The target is a thioredoxin from a bacterium of the Terrabacteria group, a small protein of the kind that reduces disulfide bonds in other proteins. The binding site surrounds its Trp-Cys-Gly-Pro-Cys motif, and the binder is a nanobody. All structures and binding effects described here come from computation rather than measurement.

Target sequence: MEKEISSYEEFKEEIKEGTVLVDFYAIWCGPCQMLSPIIEEIANEHPEIKVLRVNTDKVQEAAAAYNIYSIPTLLYFKDGNLVDQSVGYRPKNSILAFLKIK

Starting nanobody: EVQLVESGGGLVQAGGSLRLSCAASGRTSSIDVMGWFRQAPGKERTFVARIRWSSGSTYYADSVKGRFTISRDNAKNTVYLQMNSLKPEDTAIYYCAALAFISPTASREYWGQGTQVTVSS

Predicted starting complex, target first:
């Protein structure tokens, strides 16, 4: 299930444990709009993955903390550690590979 | 690089009108969408309106629908925000913003310096 992050403090708490996928986006961003339904599908199909959505226009501090200059950007965390980062839209199978899911 | 310069802000009485302009320069051929955000004192920055460069398609926040109109001038690489029927709650710093493609699948945000709009009762 996807979770919309409302503050940087909430963001820091949510990434501490487990397998976490973060989608940095903006509402008016075309490529982000294309990615959003794919992220929703992954969240529904893989309940073991915590999926967070961060609106860069609202939660600016989180975007700044991870130098998010381009959108959409995906961050992959495992047990509080940033494992990998991906900039731009990519199809579902590519995202699953990014998360190391077979 | 994209640079954005806002103008047209000021003090206006409630019920009045004001027109904001935002001129884009630099790598303007890569612009996907331009728009306006606003930030009232002590509040978070909120979306106002945007216009898609390729199609001219517009979209507005509910709070400004029917009162504000976003438009563009292709020759001048400029977007406008016509603000009618202004209310004291429209008082804010208005920021011009643009998303420009850095690749077919990703965009980068650019922001202007902001222009103050004050609506007196």
């Amino acid at each position: 299930m996807e979770k919309e992050i409302s503050s940087y403090e909430e963001f820091k708490e949510e990434i501490k444990e487990g397998t976490v996928l973060v989608d940095f986006y903006a509402i008016w961003c075309g490529p982000c709009q294309m990615l959003s339904p794919i992220i929703e599908e992954i969240a529904n199909e893989h309940p073991e993955i915590k999926v967070l959505r961060v609106n860069t226009d609202k939660v600016q501090e989180a975007a700044a903390a991870y130098n998010i200059y381009s959108i959409p950007t995906l961050l992959y965390f495992k047990d509080g550690n940033l494992v990998d980062q991906s900039v731009g839209y990519r199809p579902k199978n590519s995202i699953l590979a990014f998360l190391k899911i077979k | 690089e994209v640079q954005l310069v806002e103008s047209g802000g000021g003090l206006v009485q409630a019920g009045g009108s004001l027109r904001l302009s935002c001129a884009a320069s630099g790598r303007t051929s890569s612009i996907d969408v331009m728009g306006w955000f606003r930030q009232a004192p002590g509040k978070e920055r909120t979306f106002v309106a945007r216009i898609r460069w390729s199609s001219g398609s517009t979209y507005y926040a509910d709070s400004v629908k029917g009162r504000f109109t976003i438009s563009r001038d292709n020759a001048k690489n400029t977007v406008y925000l016509q603000m009618n029927s202004l209310k004291p709650e429209d008082t804010a710093i208005y920021y011009c913003a643009a998303l420009a493609f850095i690749s077919p699948t990703a965009s980068r945000e650019y922001w202007g310096q902001g222009t103050q709009v004050t609506v007196s009762s």

Residues are numbered sequentially along each chain, not by an antibody scheme. At the outset, the nanobody surrounds the target's Trp28 with Val33, Phe37, Arg50, Ala97 and Leu99. Its third binding loop, CDR3, also lies against the target's Pro31, where a helix begins, and forms backbone hydrogen bonds to the target loops carrying Ile71 and Tyr89. This design serves as the current lead until a variant improves on it.

The first variant carries R52H in CDR2 and R108V in CDR3; predicted binding is greatly diminished. In the lead, Arg52 grazes the target's Trp28, Gly30 and Gln33, while Arg108 rests on its Tyr69. Both edits shorten a long, charged side chain, but the variant has no reliable pose to show which matters. Both are dropped.

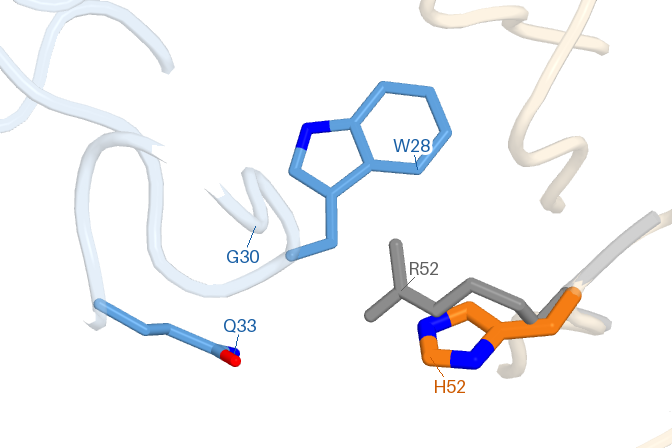
R52H, with the variant laid onto the earlier pose, showing the old side chain in gray, the new in orange and target Trp28, Gly30 and Gln33 in blue. The close-ups each come from a single predicted structure, whose polar contacts are dashed; the text follows the consensus of the predictions, so the two can differ.

S107E, in CDR3, leaves the nanobody a stronger binder by prediction. Ser107 offers a backbone hydrogen bond to the target's Ile71; Glu107 keeps it and also packs against the target's Pro31. The first turn of a helix carries a partial positive charge, so an acidic side chain plausibly suits this spot. The variant becomes the current lead.

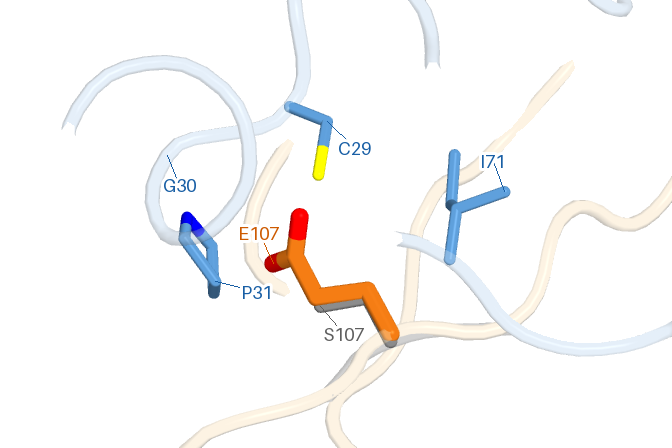
S107E beside target Cys29, Gly30, Pro31 and Ile71.

After E107R, the binder is expected to show a large loss in affinity relative to the current lead. Where glutamate held the target's Pro31 and Ile71, arginine yields no dependable pose. A bulkier, positive side chain may be unwelcome at the start of the helix, and Glu107 stays.

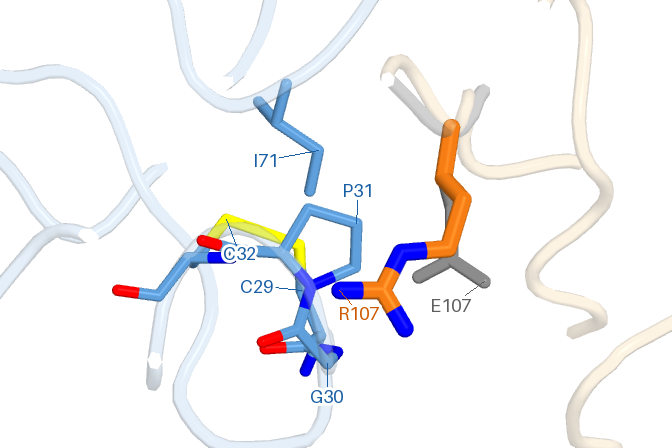
E107R, with the variant laid onto the earlier pose, near target Cys29, Gly30, Pro31, Cys32 and Ile71.

For the variant with A98E and E109W, both in CDR3, the modelled interface binds far worse. In the lead, Ala98 just brushes the target's Trp28, and Glu109 hydrogen-bonds to it while sitting near the like charge of the target's Asp57. The variant cannot be placed with confidence. Larger side chains may crowd the tryptophan, though the two edits cannot be separated, and neither is kept.

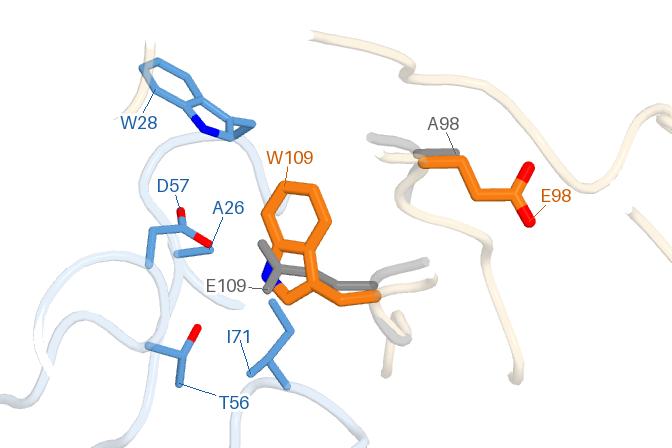
E109W and A98E near target Ala26, Trp28, Thr56, Asp57 and Ile71.

With R108Q, predicted binding is preserved. In the current lead, Arg108 only skims the target's Tyr69 and Ser70, and glutamine similarly skims Tyr69. The positive charge therefore seems dispensable, but removing it gains nothing, so the lead is unchanged.

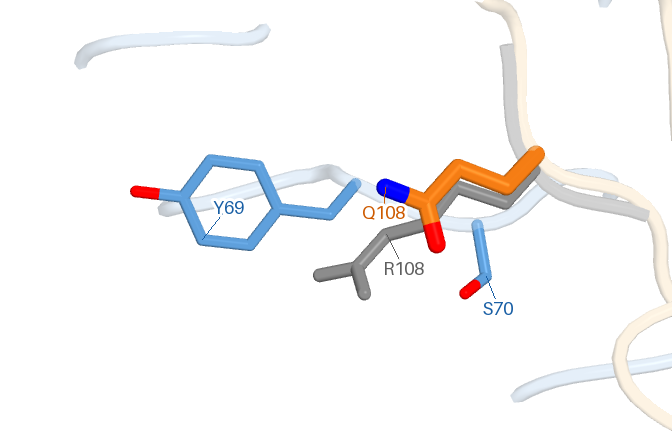
R108Q beside target Tyr69 and Ser70.

E107T makes the nanobody a weaker binder in the model. Threonine retains both the packing on the target's Pro31 and the backbone bond to its Ile71, and even adds a hydrogen bond to the Ile71 backbone. The contacts do not explain the loss, which suggests that glutamate's charge or reach matters. The edit is set aside.

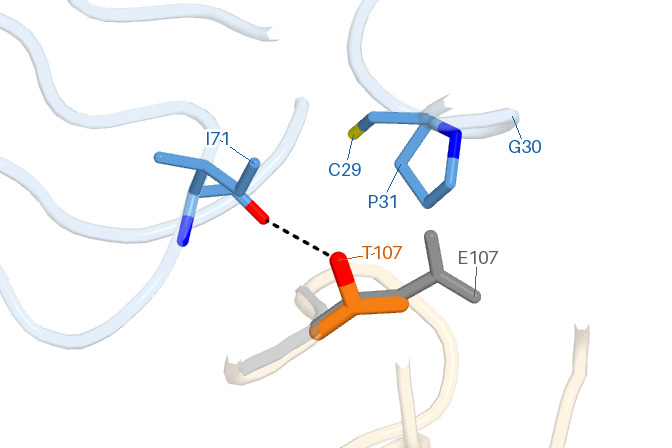
E107T beside target Cys29, Gly30, Pro31 and Ile71.

After G35S in CDR1 and E107I, computed affinity falls far below that of the current lead. Gly35 lies at the edge of the target's Trp28, and Glu107 meets its Pro31 and Ile71, but no trustworthy pose emerges for the variant. Losing the glutamate is a plausible cause, although the serine may contribute. The lead stands.

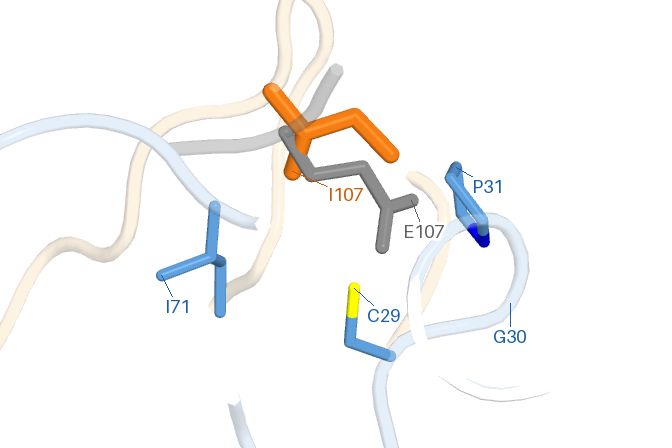
E107I, with the variant laid onto the earlier pose, near target Cys29, Gly30, Pro31 and Ile71.

For the variant combining R52N, L99I and E107N, the interface is predicted to bind much worse. The nanobody adopts a different pose. Residue 99, in CDR3, leaves the target's Trp28 and Cys29 for its Pro31, Met34 and Tyr89. Residue 52 loses its light touch on Trp28, residue 107 gives up Pro31 and Ile71, and both merely graze Tyr89. The new contacts apparently cannot replace the old grip, and all three edits are discarded.

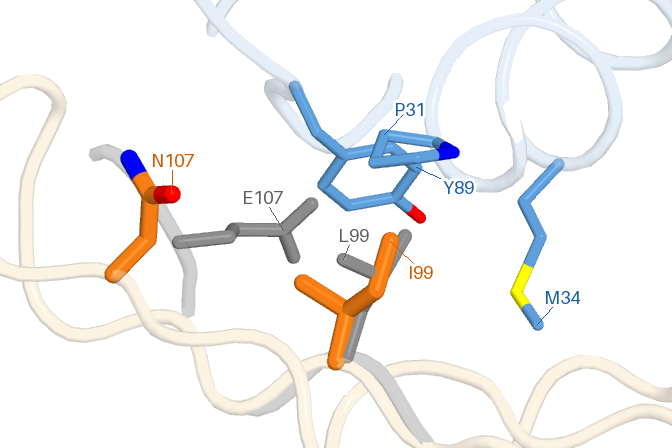
L99I and E107N, with the old binder laid onto the new pose, near target Pro31, Met34 and Tyr89.

The next variant carries S54R in CDR2 with I102V and E109A in CDR3; predicted binding is enhanced. Residue 54 has no stable contact before or after, and Val102 touches the target's Ser70 more lightly than isoleucine did. Ala109 gives up the hydrogen bond to the target's Trp28 but also removes a negative charge beside its Asp57. Relief of that repulsion is a reasonable explanation, although no edit is tested alone. All three pass into the current lead.

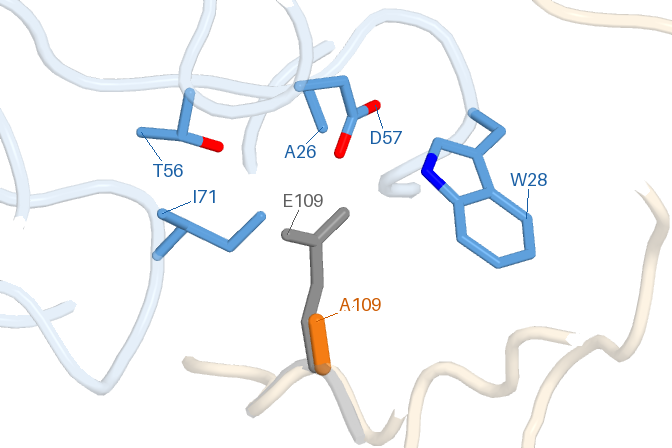
E109A near target Ala26, Trp28, Thr56, Asp57 and Ile71.

A106T, in CDR3, leaves the nanobody an equally good binder by calculation. Alanine lightly touches the target's Pro31, Ser70, Ile71, Val87 and Gly88, whereas threonine settles on Ser70. New hydrogen bonds appear from the binder's Glu107 to the target's Gly30 backbone, and from Arg108 to the target's Tyr69 backbone and Ser70. These bring no net benefit, perhaps because they only replace bonds to water, and Ala106 remains.

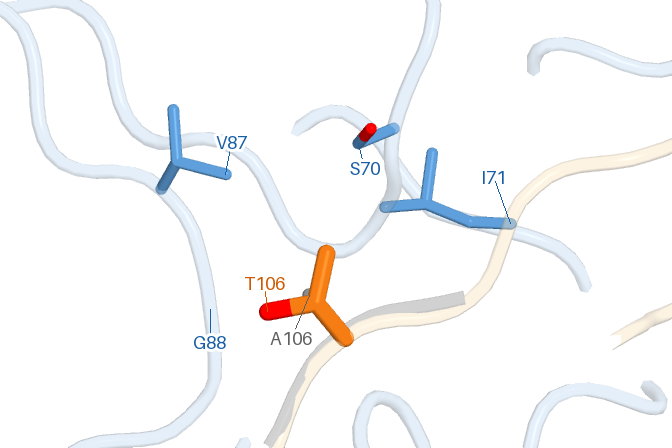
A106T among target Ser70, Ile71, Val87 and Gly88.

After V102G and E107T, the binder shows a large predicted loss in affinity against the current lead. Gly102 loses valine's slight contact with the target's Ser70, while Thr107 still meets its Pro31 and Ile71. Threonine was already unfavorable alone, and glycine may add to the cost by loosening CDR3. Neither edit is retained.

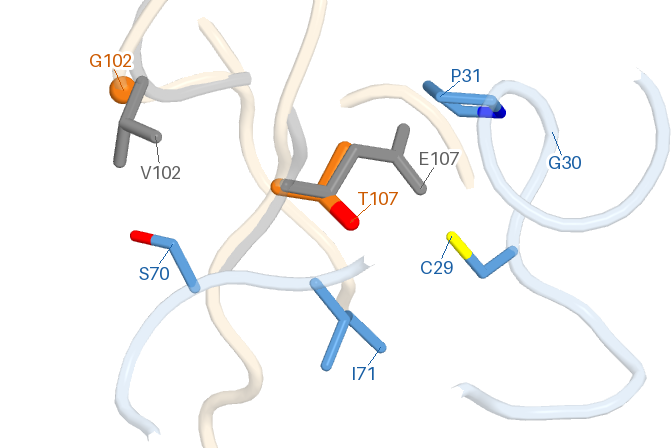
E107T and V102G near target Cys29, Gly30, Pro31, Ser70 and Ile71.

For the variant with T105L and R108L, both in CDR3, the computed interface binds worse. Leu105 keeps threonine's packing and backbone bond with the target's Tyr89 but loses the packing on its Gly88. Leu108 sits more firmly on the target's Tyr69 than arginine did. The compact threonine may fit better against Gly88, though either edit could be responsible, and the lead is unchanged.

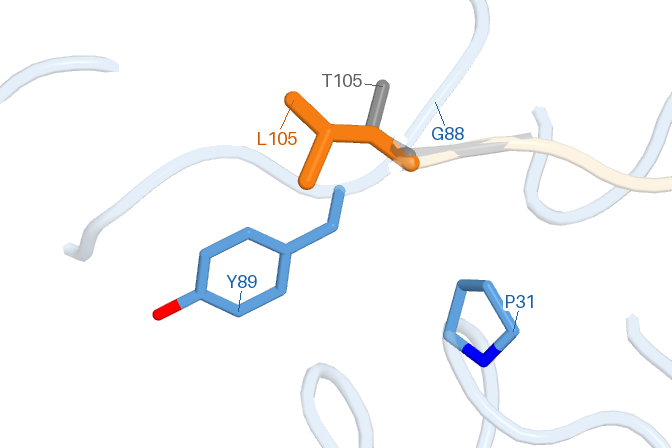
T105L beside target Pro31, Gly88 and Tyr89.

With L99F and E107G, predicted binding is diminished. Phe99 extends leucine's packing on the target's Trp28 and Cys29 to its Pro31 and Ile71. Gly107 keeps the backbone bond to Ile71 but no longer packs on Pro31. Elsewhere, the binder's Phe37 leaves the target's Asp57, and Arg52 loses a hydrogen bond that it makes to the Trp28 backbone in the current lead. The larger ring apparently cannot offset these losses, and the pair is dropped.

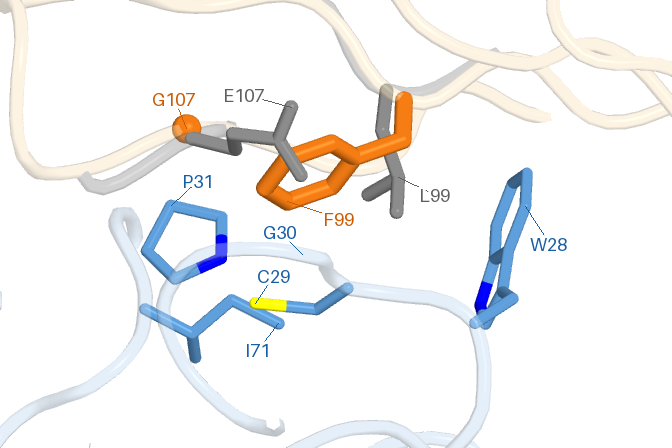
L99F and E107G near target Trp28, Cys29, Gly30, Pro31 and Ile71.

R52Y together with F101Y, in CDR3, leaves the nanobody a stronger predicted binder. Tyr52 preserves arginine's hydrogen bond to the target's Trp28 backbone, and Tyr101 packs on its Pro31 as phenylalanine did, while Phe37 loses its contact with the target's Asp57. The contacts do not account for the gain. Tyrosine may supply the bond at position 52 with less flexibility to lose, but the credit belongs to the pair, and both enter the current lead.

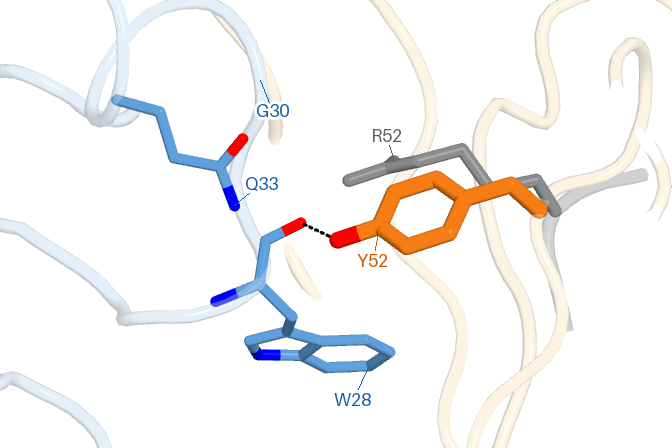
R52Y beside target Trp28, Gly30 and Gln33.

After M34I in CDR1 and R108F, the expected affinity drops sharply from that of the current lead. Met34 and Arg108 make only glancing contact with the target's Trp28 and Tyr69, respectively, yet the variant has no convincing pose. Residue 34 usually points into a nanobody's core, so an indirect effect on loop shape is possible. Both edits are rejected.

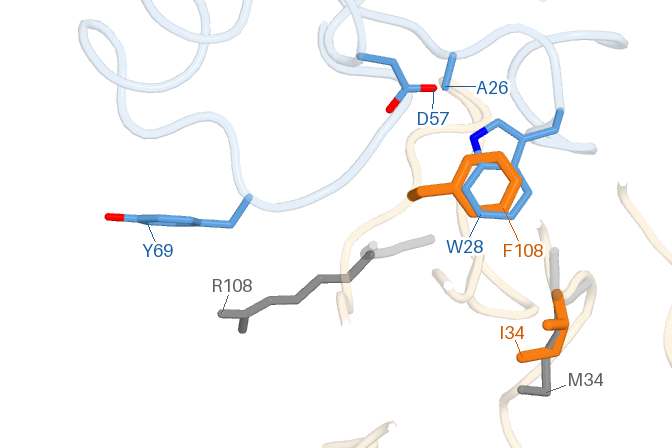
R108F and M34I, with the variant laid onto the earlier pose, near target Ala26, Trp28, Asp57 and Tyr69.

For the variant with D32K and G35S in CDR1 plus Y101L, the interface is predicted to bind worse. Ser35 presses closer to the target's Trp28 than glycine did, and Arg108 now packs on its Tyr69. However, Lys32 loses aspartate's faint contact with the target's Gly30, Leu101 fails to hold its Pro31, and Tyr52 loses the bond to the Trp28 backbone. Aromatic rings stack well on proline, so losing the ring may be part of the cost. None of these edits is kept.

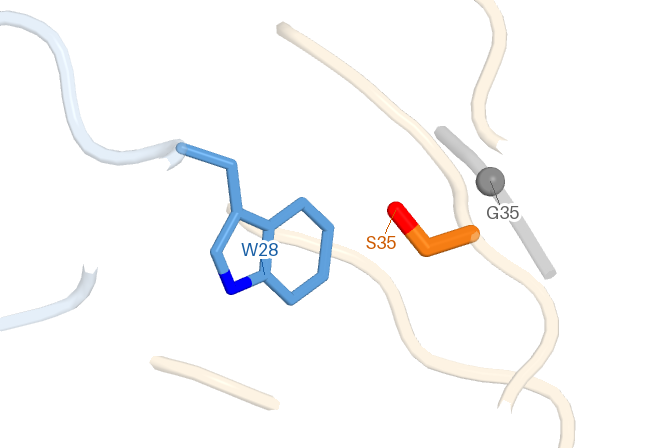
G35S beside target Trp28.

The best design overall is thus the lead carrying R52Y, S54R, F101Y, I102V, S107E and E109A. It is predicted to bind far better than the starting nanobody, and its interface is modelled with confidence.

Final nanobody: EVQLVESGGGLVQAGGSLRLSCAASGRTSSIDVMGWFRQAPGKERTFVARIYWRSGSTYYADSVKGRFTISRDNAKNTVYLQMNSLKPEDTAIYYCAALAYVSPTAERAYWGQGTQVTVSS

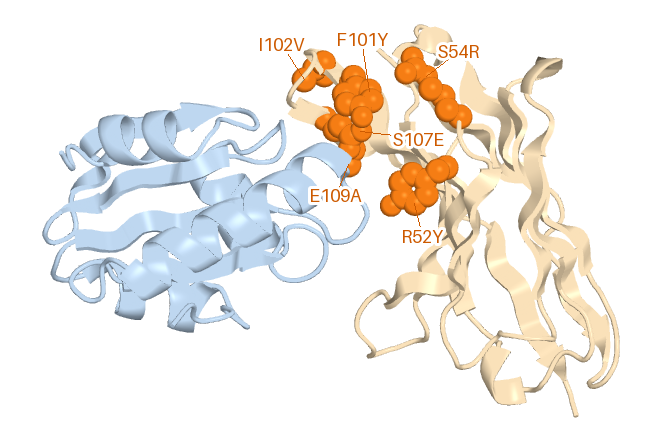
The final complex, with the target in pale blue, the binder in pale orange and side chains that differ from the start as orange spheres.

The predictions favor a binder that encloses the target's Trp28 with the largely nonpolar surfaces of Val33, Phe37, Ala97 and Leu99, joined by Arg50, while Tyr52 hydrogen-bonds to the tryptophan's backbone. At the target's Pro31, they favor an aromatic ring at position 101 and glutamate at 107, the best-supported single choice. CDR3 should keep its backbone bonds from residue 107 to the target's Ile71 and from a compact Thr105 to its Tyr89. A small, neutral residue at 109 appears to suit the nearby Asp57 of the target, while positions 106 and 108 tolerate threonine and glutamine, respectively.

The predictions argue against replacing Glu107, above all with a positive residue. On the weaker evidence of combined edits, they also discourage bulky side chains at 98 and 109, hydrophobic ones at 108 and glycine at 102. Extra hydrogen bonds or wider packing do not by themselves improve predicted affinity for this target.